# Mutating a minibinder against a phage gp6-like head-tail connector protein

Target, the phage gp6-like head-tail connector protein from Delftia: MARRLSYTGPPVLTAELVAQWCREHVDDLQRELVDGVIVPAVTQMCESETGAAIREAQYQEDWTAAERADGVLDVGQVKSITSVHILRAGAAPEPFTEYELGQDQRVAWLEFPGGRPAGALRVQYLAGVDLEAYPAVKTWLLLQAGTLYQQRESLIVGGTVTDLPLKFLGHMLAEIIVPTRF

Starting binder: QFFYTLEDWFAIFLFVLFHRLKRLKKLRKALLKLQKARKKKGKNGKKLDREINRLERRFRWLVENIIEFVEAFLELKEKFEKQKKKKKKKKKQ

A model of the two together, with the target as the first chain:
């Protein structure tokens, strides 16, 4: 299972863009709420719904010797492979460089031209969606952020549940949803 | 109540639909180009055959995705129309 090591890119939405979406002046916007709570929340919601990296981040996943015969990475919207290391008990991780990144619209995988090395592998990679290539995803983020901001008192005191059309919103994300693995 | 009107949702639907149709159009153009190149290769076109098959699957997947998106919007529109009728009933009472 992949683990996010750190975010490497900027937040996916700015307070200025959220203000524009909500038709409010940015000076009237509660910036601390937007930047500190809402934008992180909608980013994580989108990551959960899709299985893709939304805000650019560095990821690590460790494969046992028996895992990932197809080489498929857990996280969608991979940009590049940072490193691959062979893991051996009692030894330092050994760099391995004979791999190629394969990509589709929704998934990425490693190919090994000289064959997959024996043993467990540690794969580190950079992932994040290109919001210009997928404007429906950016629109989804703005819809969620605008709705949360509109009902911002509910975030503080609890109460009213937002009634967004979840089925329609799900279809907006379809092009980047990582297919389920079994 | 709804933060966004049906008119807002329709605009969002059209925006997303338009961009998906543009992608479908690009896939069709790419597929036609590969098919033309394939005719020139005769027996030596196995690499092109694999790429053509890959693009055909992507094209079909995107067509089905667009259909499902249209259906999802039509369901959303129906919900708004039912809510309108409910509000008219309450006002009459």

All structures, and the effects of all mutations, were inferred by computation rather than measured.

## The binder's N-terminal loop and two helices

The first variant was Phe2Tyr + Phe69Tyr. Binder Phe2 had no stable contact, while Phe69 lay against target Phe168 and His171. The pair was predicted to diminish binding. Tyr2 grazed target Asp163 and Tyr69 kept both partners, so the contacts left the loss unexplained.

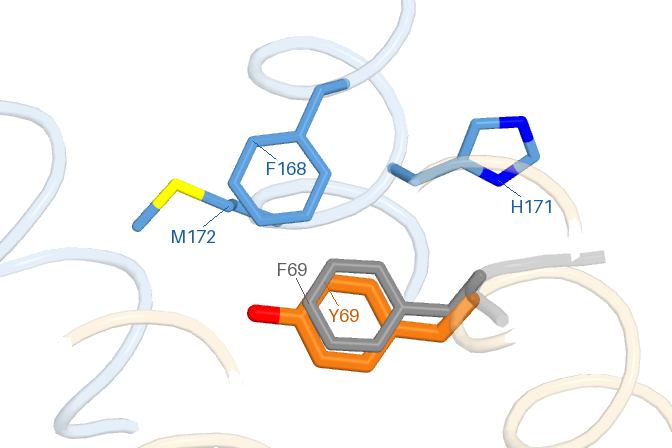
Phe69Tyr by target Phe168, His171 and Met172, with the old side chain gray, the new one orange and target residues blue. Each close-up shows one of several predicted models, with close polar atoms joined by dashes; some don't hold up in repeat predictions, and the text doesn't count them.

Next came Phe2Asn + Ile12Asn + Arg23His. Ile12 touched target Thr139, Leu143 and Met172; Arg23 met target Tyr134, hydrogen-bonded to Ala133's backbone and formed a salt bridge with Glu175. Predicted binding fell. Asn12 retained only Thr139, His23 only a hydrogen bond to Glu175, and Asn2 brushed target Thr162. Polar asparagine probably suited the greasy pocket poorly, though the shorter histidine may also have mattered.

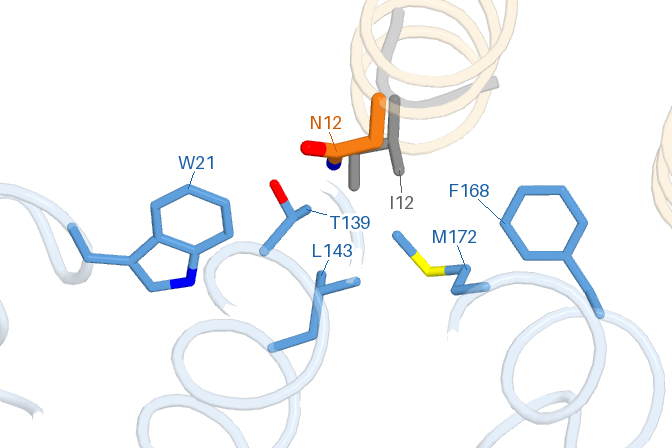
Ile12Asn among target Trp21, Thr139, Leu143, Phe168 and Met172.

In Arg58Lys + Glu68Phe + Glu75Asp, the old residues had respectively skimmed target Asp104 and Gln105, rested on His171 and paired with Lys167. Binding was predicted to diminish. Lys58 settled on Gln105 and the other two kept their partners, leaving no evident cause.

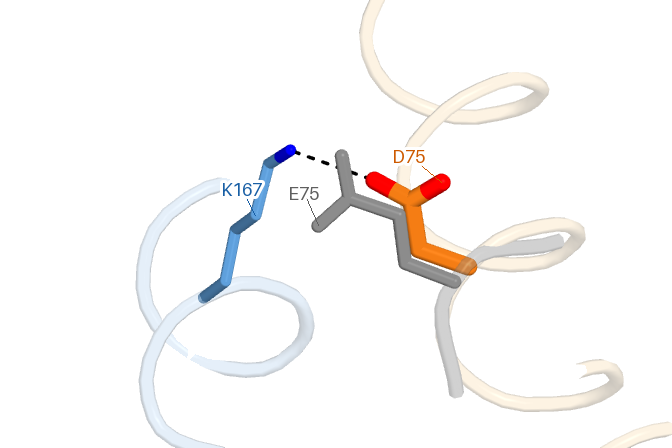
Glu75Asp beside target Lys167.

Phe2Ile + Phe3Val + Glu75Arg altered the loop, where Phe3 touched target Gln150, and reversed the charge facing target Lys167. Predicted binding was essentially unchanged, and the starting design remained the running best. Val3 lost contact, but Ile2 took over Gln150, adding a backbone hydrogen bond and reaching target Cys22. The salt bridge disappeared, suggesting it was dispensable or offset by the loop.

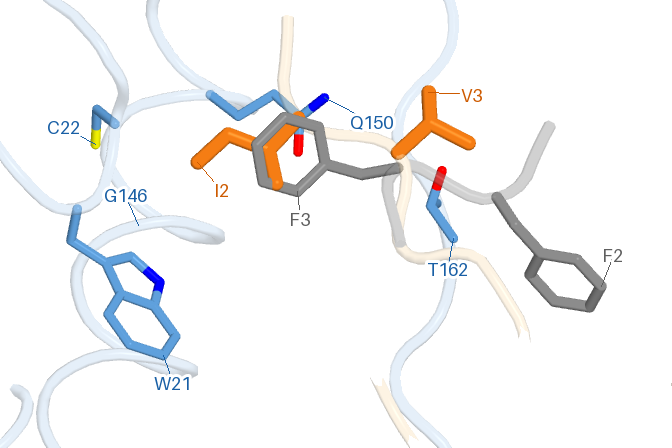
Phe2Ile and Phe3Val near target Trp21, Cys22 and Gln150, with the old binder laid onto the new pose.

Arg23Met + Glu75Gln neutralized the binder's partners for target Glu175 and Lys167. This was predicted to diminish binding sharply. Gln75 still hydrogen-bonded to Lys167, whereas Met23 held nothing steadily. Because losing the bridge at 75 had just been tolerated, the likelier cause was losing arginine's long, charged, hydrogen-bonding side chain.

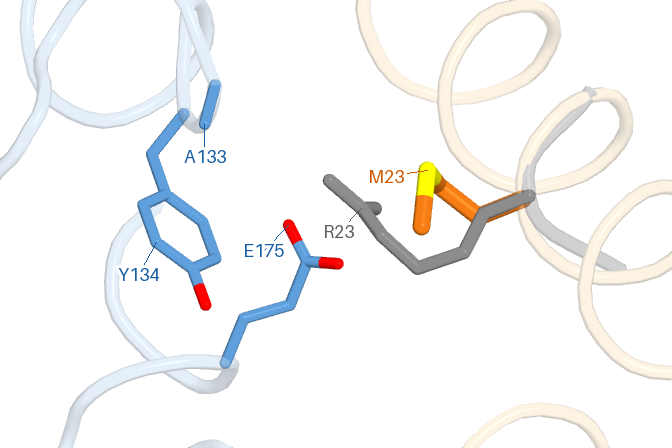
Arg23Met by target Ala133, Tyr134 and Glu175.

Phe3Leu + Val16Phe changed the residues touching target Gln150 and Ala136. A large drop in predicted binding followed. Leu3 shifted to target Thr147 and Gln151. Phe16 gained partners, but binder Ile12, Phe15 and Arg20 each lost a contact, so the bulky ring may have wedged its helix away.

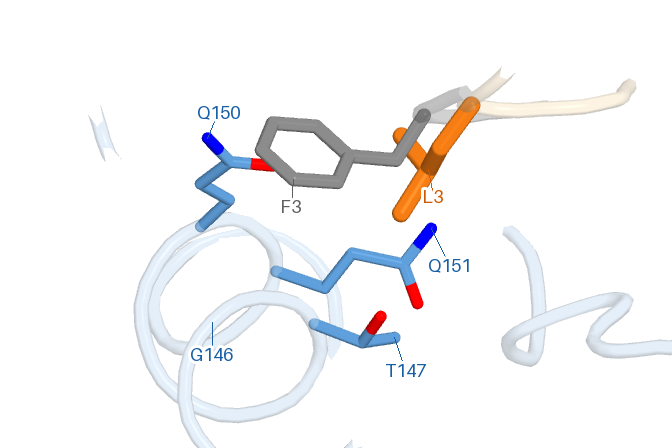
Phe3Leu near target Gly146, Thr147, Gln150 and Gln151.

## The surface around target Phe168 and Leu143

Glu68Arg + Phe69Met + Leu76Asn replaced residues that together covered target Pro165, Phe168 and His171. The model predicted greatly diminished binding. The binder took a different pose, with Arg68 near the like-charged target Arg4, Met69 grazing target Gln44 and Asn76 unengaged. Removing so much nonpolar cover probably undid the original fit.

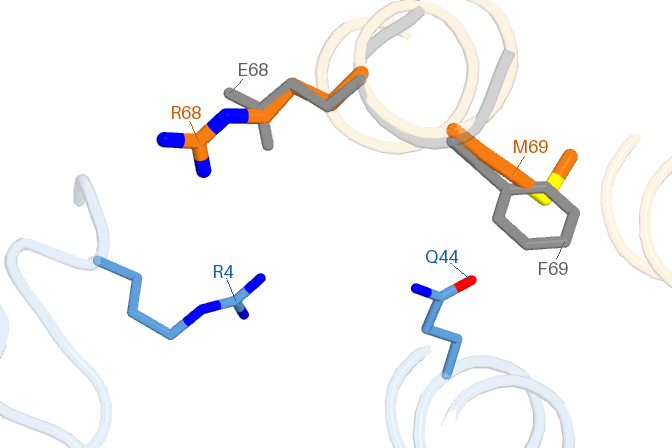
Phe69Met and Glu68Arg near target Arg4 and Gln44, with the old binder laid onto the new pose.

The following variant was Tyr4Gln + Glu68Thr. Tyr4 hydrogen-bonded to target Trp21 and nestled against it, Leu143 and Leu164; Glu68 lay on target His171. Predicted binding dropped steeply. Both new residues made only glancing contacts, and binder Phe3 moved onto Trp21 and Leu143. Glutamine can hydrogen-bond, but probably could not replace the ring's packing.

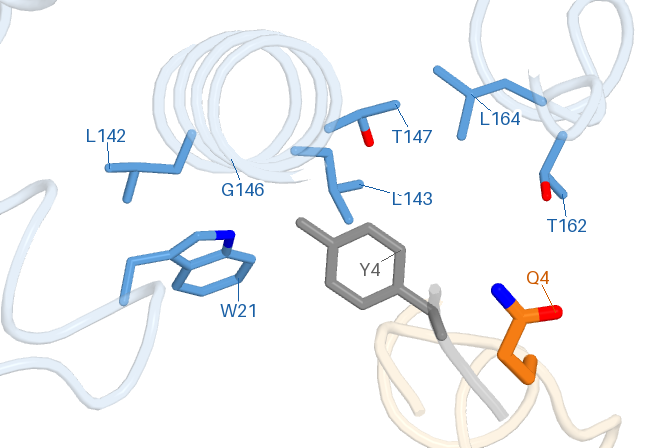
Tyr4Gln by target Trp21, Leu143, Thr162 and Leu164.

Phe3Ser + Arg58Asn + Trp61Phe involved the Gln150 contact, a light touch on target Asp104 and Gln105, and a tryptophan against target Arg106, Ala174 and Glu175. It was predicted to boost binding and became the running best. Ser3 had no stable partner, Asn58 skimmed Asp104, and Phe61 kept Arg106 and Glu175. Removing positive charge near Arg106 or trimming the ring may have helped, but neither was tested alone.

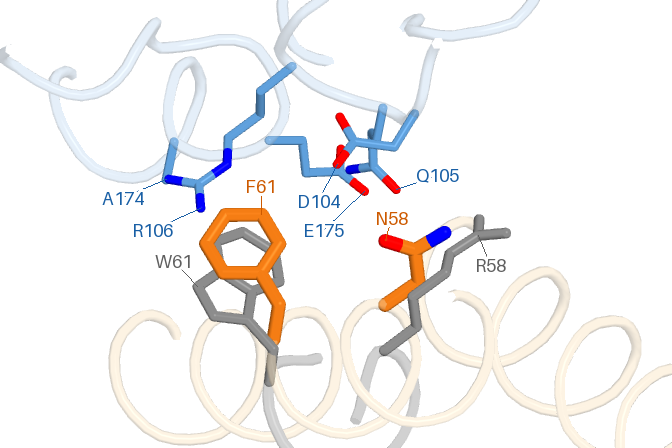
Trp61Phe and Arg58Asn by target Asp104, Gln105, Arg106, Ala174 and Glu175.

On this background came Phe69Val + Phe73Leu + Glu75Leu. Both rings lay on target Phe168, Phe69 also reached His171 and Met172, and Glu75 paired with Lys167. Binding was predicted to diminish drastically. No reliable bound arrangement emerged, perhaps because smaller aliphatic side chains could not enclose Phe168.

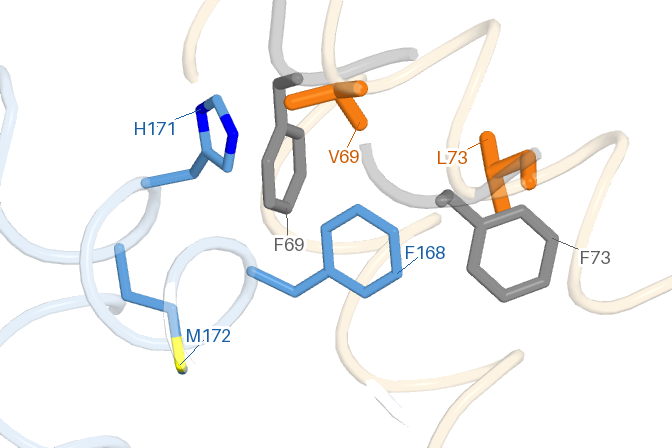
Phe69Val and Phe73Leu with target Phe168, His171 and Met172.

Tyr4Pro + Arg54His exchanged the tyrosine bonded to target Trp21 and an arginine that grazed target Gln103 and Asp104. Predicted binding fell heavily. The binder's placement became uncertain. Proline lacks both the aromatic ring and the hydroxyl, making position 4 the stronger suspect.

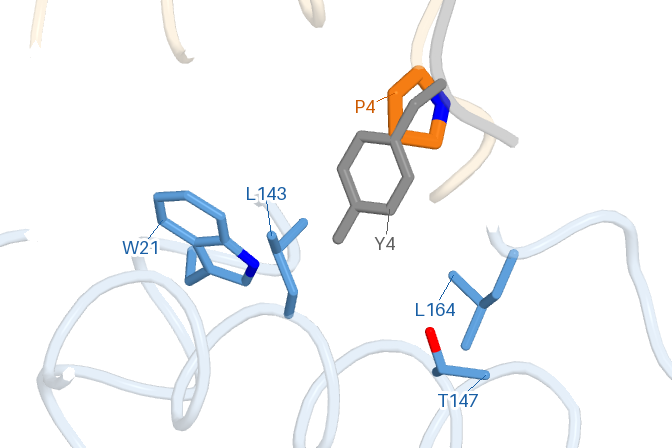
Tyr4Pro with target Trp21, Leu143, Thr147 and Leu164.

Phe2Leu + Ile12Gln followed, with Phe2 now on target Gln150 and Ile12 on target Leu143 and Met172. The mutations were predicted to diminish binding. Leu2 kept its partner, but Gln12 touched only target Thr139. Like asparagine earlier, an amide appeared to leave the hydrophobic pocket unfilled.

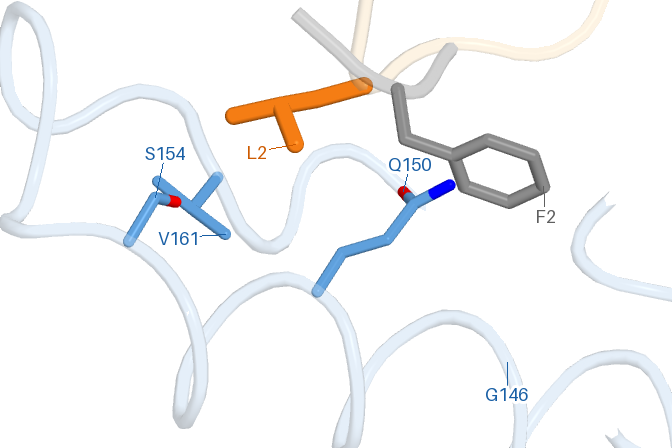
Phe2Leu near target Gly146, Gln150, Ser154 and Val161.

## The surface around target His171 and Asp104

In Arg20Gln + Arg57Glu, Arg20 had bonded to the backbone of target His171 and Met172 and paired with Glu175, while Arg57 had no steady partner. A predicted boost in binding made this the running best. Gln20 kept just the His171 bond, and Glu57 brushed the oppositely charged target Arg106. Binder Ile12, Val16 and Arg23 gained contacts as a few others lapsed, so the first helix may have seated better.

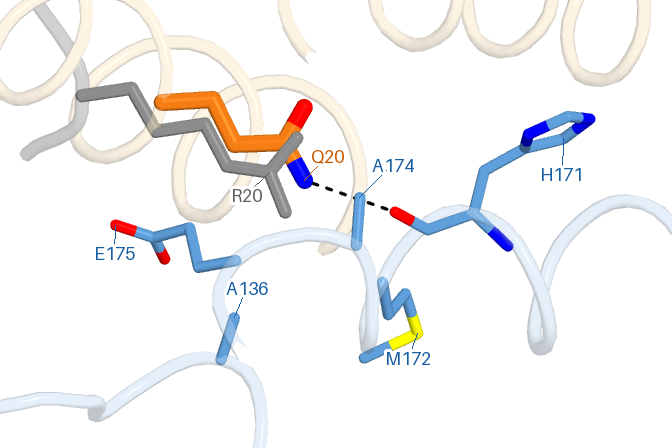
Arg20Gln by target Ala136, His171, Met172, Ala174 and Glu175.

Ala30Glu + Glu51Ile changed two residues without stable target contacts. This was predicted to boost binding, and both mutations joined the running best. Glu30 stayed free, while Ile51 lightly touched target Gln103, Asp104 and Trp109. Binder Arg50 gained target Trp109 and Asp70's backbone, and Arg54 settled on Asp104, though Lys47 lost its bridge to target Glu111. Removing a negative charge near this acidic surface may have eased the approach.

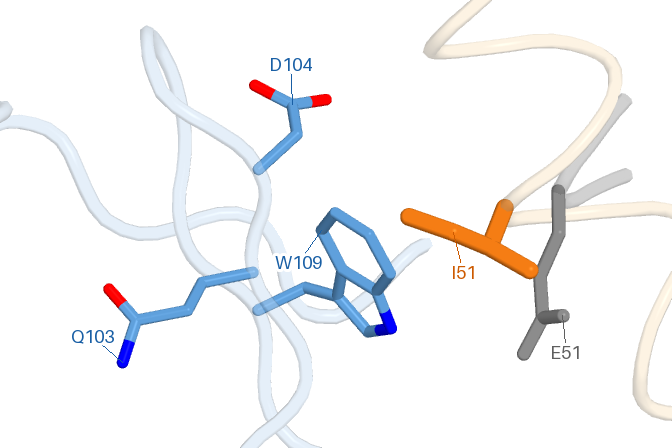
Glu51Ile by target Gln103, Asp104 and Trp109.

Leu62Met + Glu68Tyr replaced a leucine skimming target Ala174 and Glu175 and the glutamate on target His171. Predicted binding diminished greatly. No dependable pose remained, and such modest original contacts did not explain why.

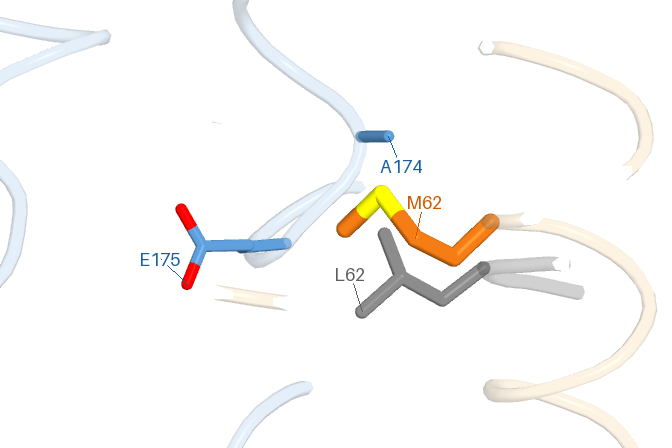
Leu62Met by target Ala174 and Glu175, with the variant laid onto the earlier design's pose.

His19Phe + Gln20Val + Phe69Asp altered contacts with target Pro135, His171's backbone and the Phe168 patch, respectively. The prediction was far weaker binding. Phe19 kept Pro135, Val20 lost the hydrogen bond, and Asp69 lost target Met172. A carboxylate against nonpolar surface was probably costly, as was valine's inability to replace glutamine's bond.

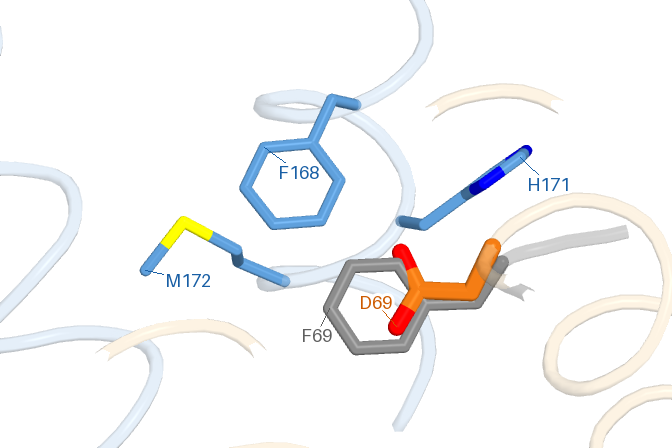
Phe69Asp by target Phe168, His171 and Met172.

Phe61Leu + Phe69Met removed one ring from target Arg106, Ala174 and Ile177 and another from target Phe168, His171 and Met172. Binding was predicted to diminish substantially. Leu61 only grazed Arg106, and Met69 no longer reached Met172. Both replacements were hydrophobic, suggesting that a ring's size and flat shape mattered too.

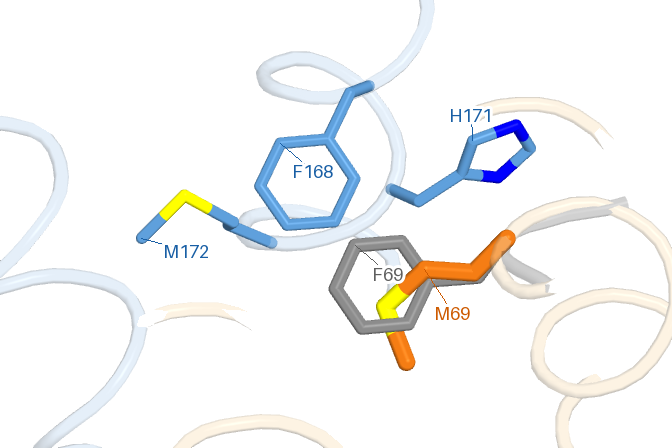
Phe69Met by target Phe168, His171 and Met172.

In Asn65Leu + Leu76Met, Asn65 had hydrogen-bonded to both the backbone and side chain of target His171, and Leu76 had covered target Pro165 and Phe168. Predicted binding declined sharply. Met76 kept both partners, but Leu65 lay on target Ala174 and Glu175 without those bonds, and binder Gln20 lost its His171 bond too. This polar network was the likely casualty.

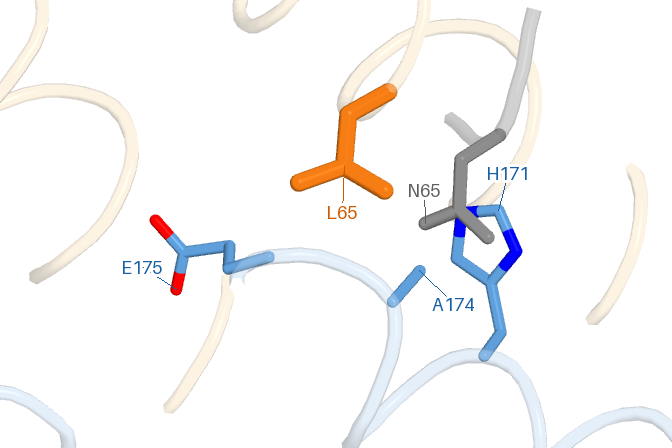
Asn65Leu by target His171, Ala174 and Glu175.

## What the target wants from a binder

The best design carried Phe3Ser + Arg20Gln + Ala30Glu + Glu51Ile + Arg57Glu + Arg58Asn + Trp61Phe. It had a confidently modelled interface and far better predicted binding than the start.

Final binder: QFSYTLEDWFAIFLFVLFHQLKRLKKLRKELLKLQKARKKKGKNGKKLDRIINRLEENFRFLVENIIEFVEAFLELKEKFEKQKKKKKKKKKQ

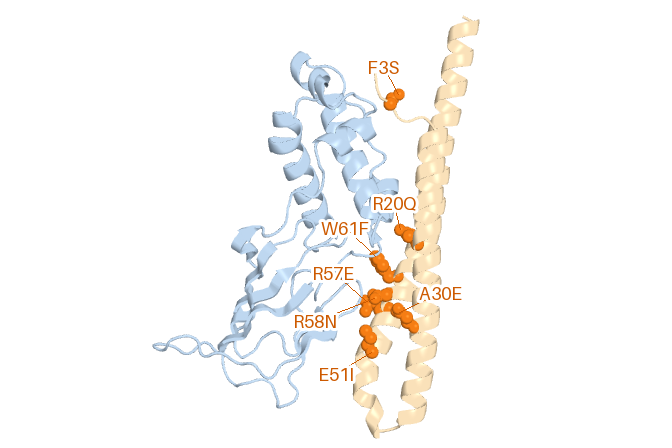
The final complex, with the target pale blue, the binder pale orange and side chains differing from the start as orange spheres.

Mutations always came in groups, so single-position preferences remain inferences. The predictions favored nonpolar cover for target Leu143, Pro165, Phe168 and Met172, supplied by binder Tyr4, Ile12, Phe69, Phe73 and Leu76, along with the untested Trp9 and Phe13. They also favored a ring at binder 61 against target Arg106, and a small side chain at 16.

Polar groups were favored where they had specific partners: binder Tyr4 with target Trp21, Gln20 and Asn65 with target His171, and Arg23 with target Ala133 and Glu175. Binder Arg50, Arg54 and Asn58 extended the interface toward target Asp70, Asp104 and Trp109, alongside an uncharged residue at 51. Binder positions 2, 3 and 75 appeared more forgiving.

The predictions argued against amides at binder 12, bulk at 16, losing the rings at 4, 61 or 69, and swapping the hydrogen-bonding side chains at 20, 23 or 65 for greasy ones. Every variant that replaced Glu68 or Phe69 was predicted to bind less well.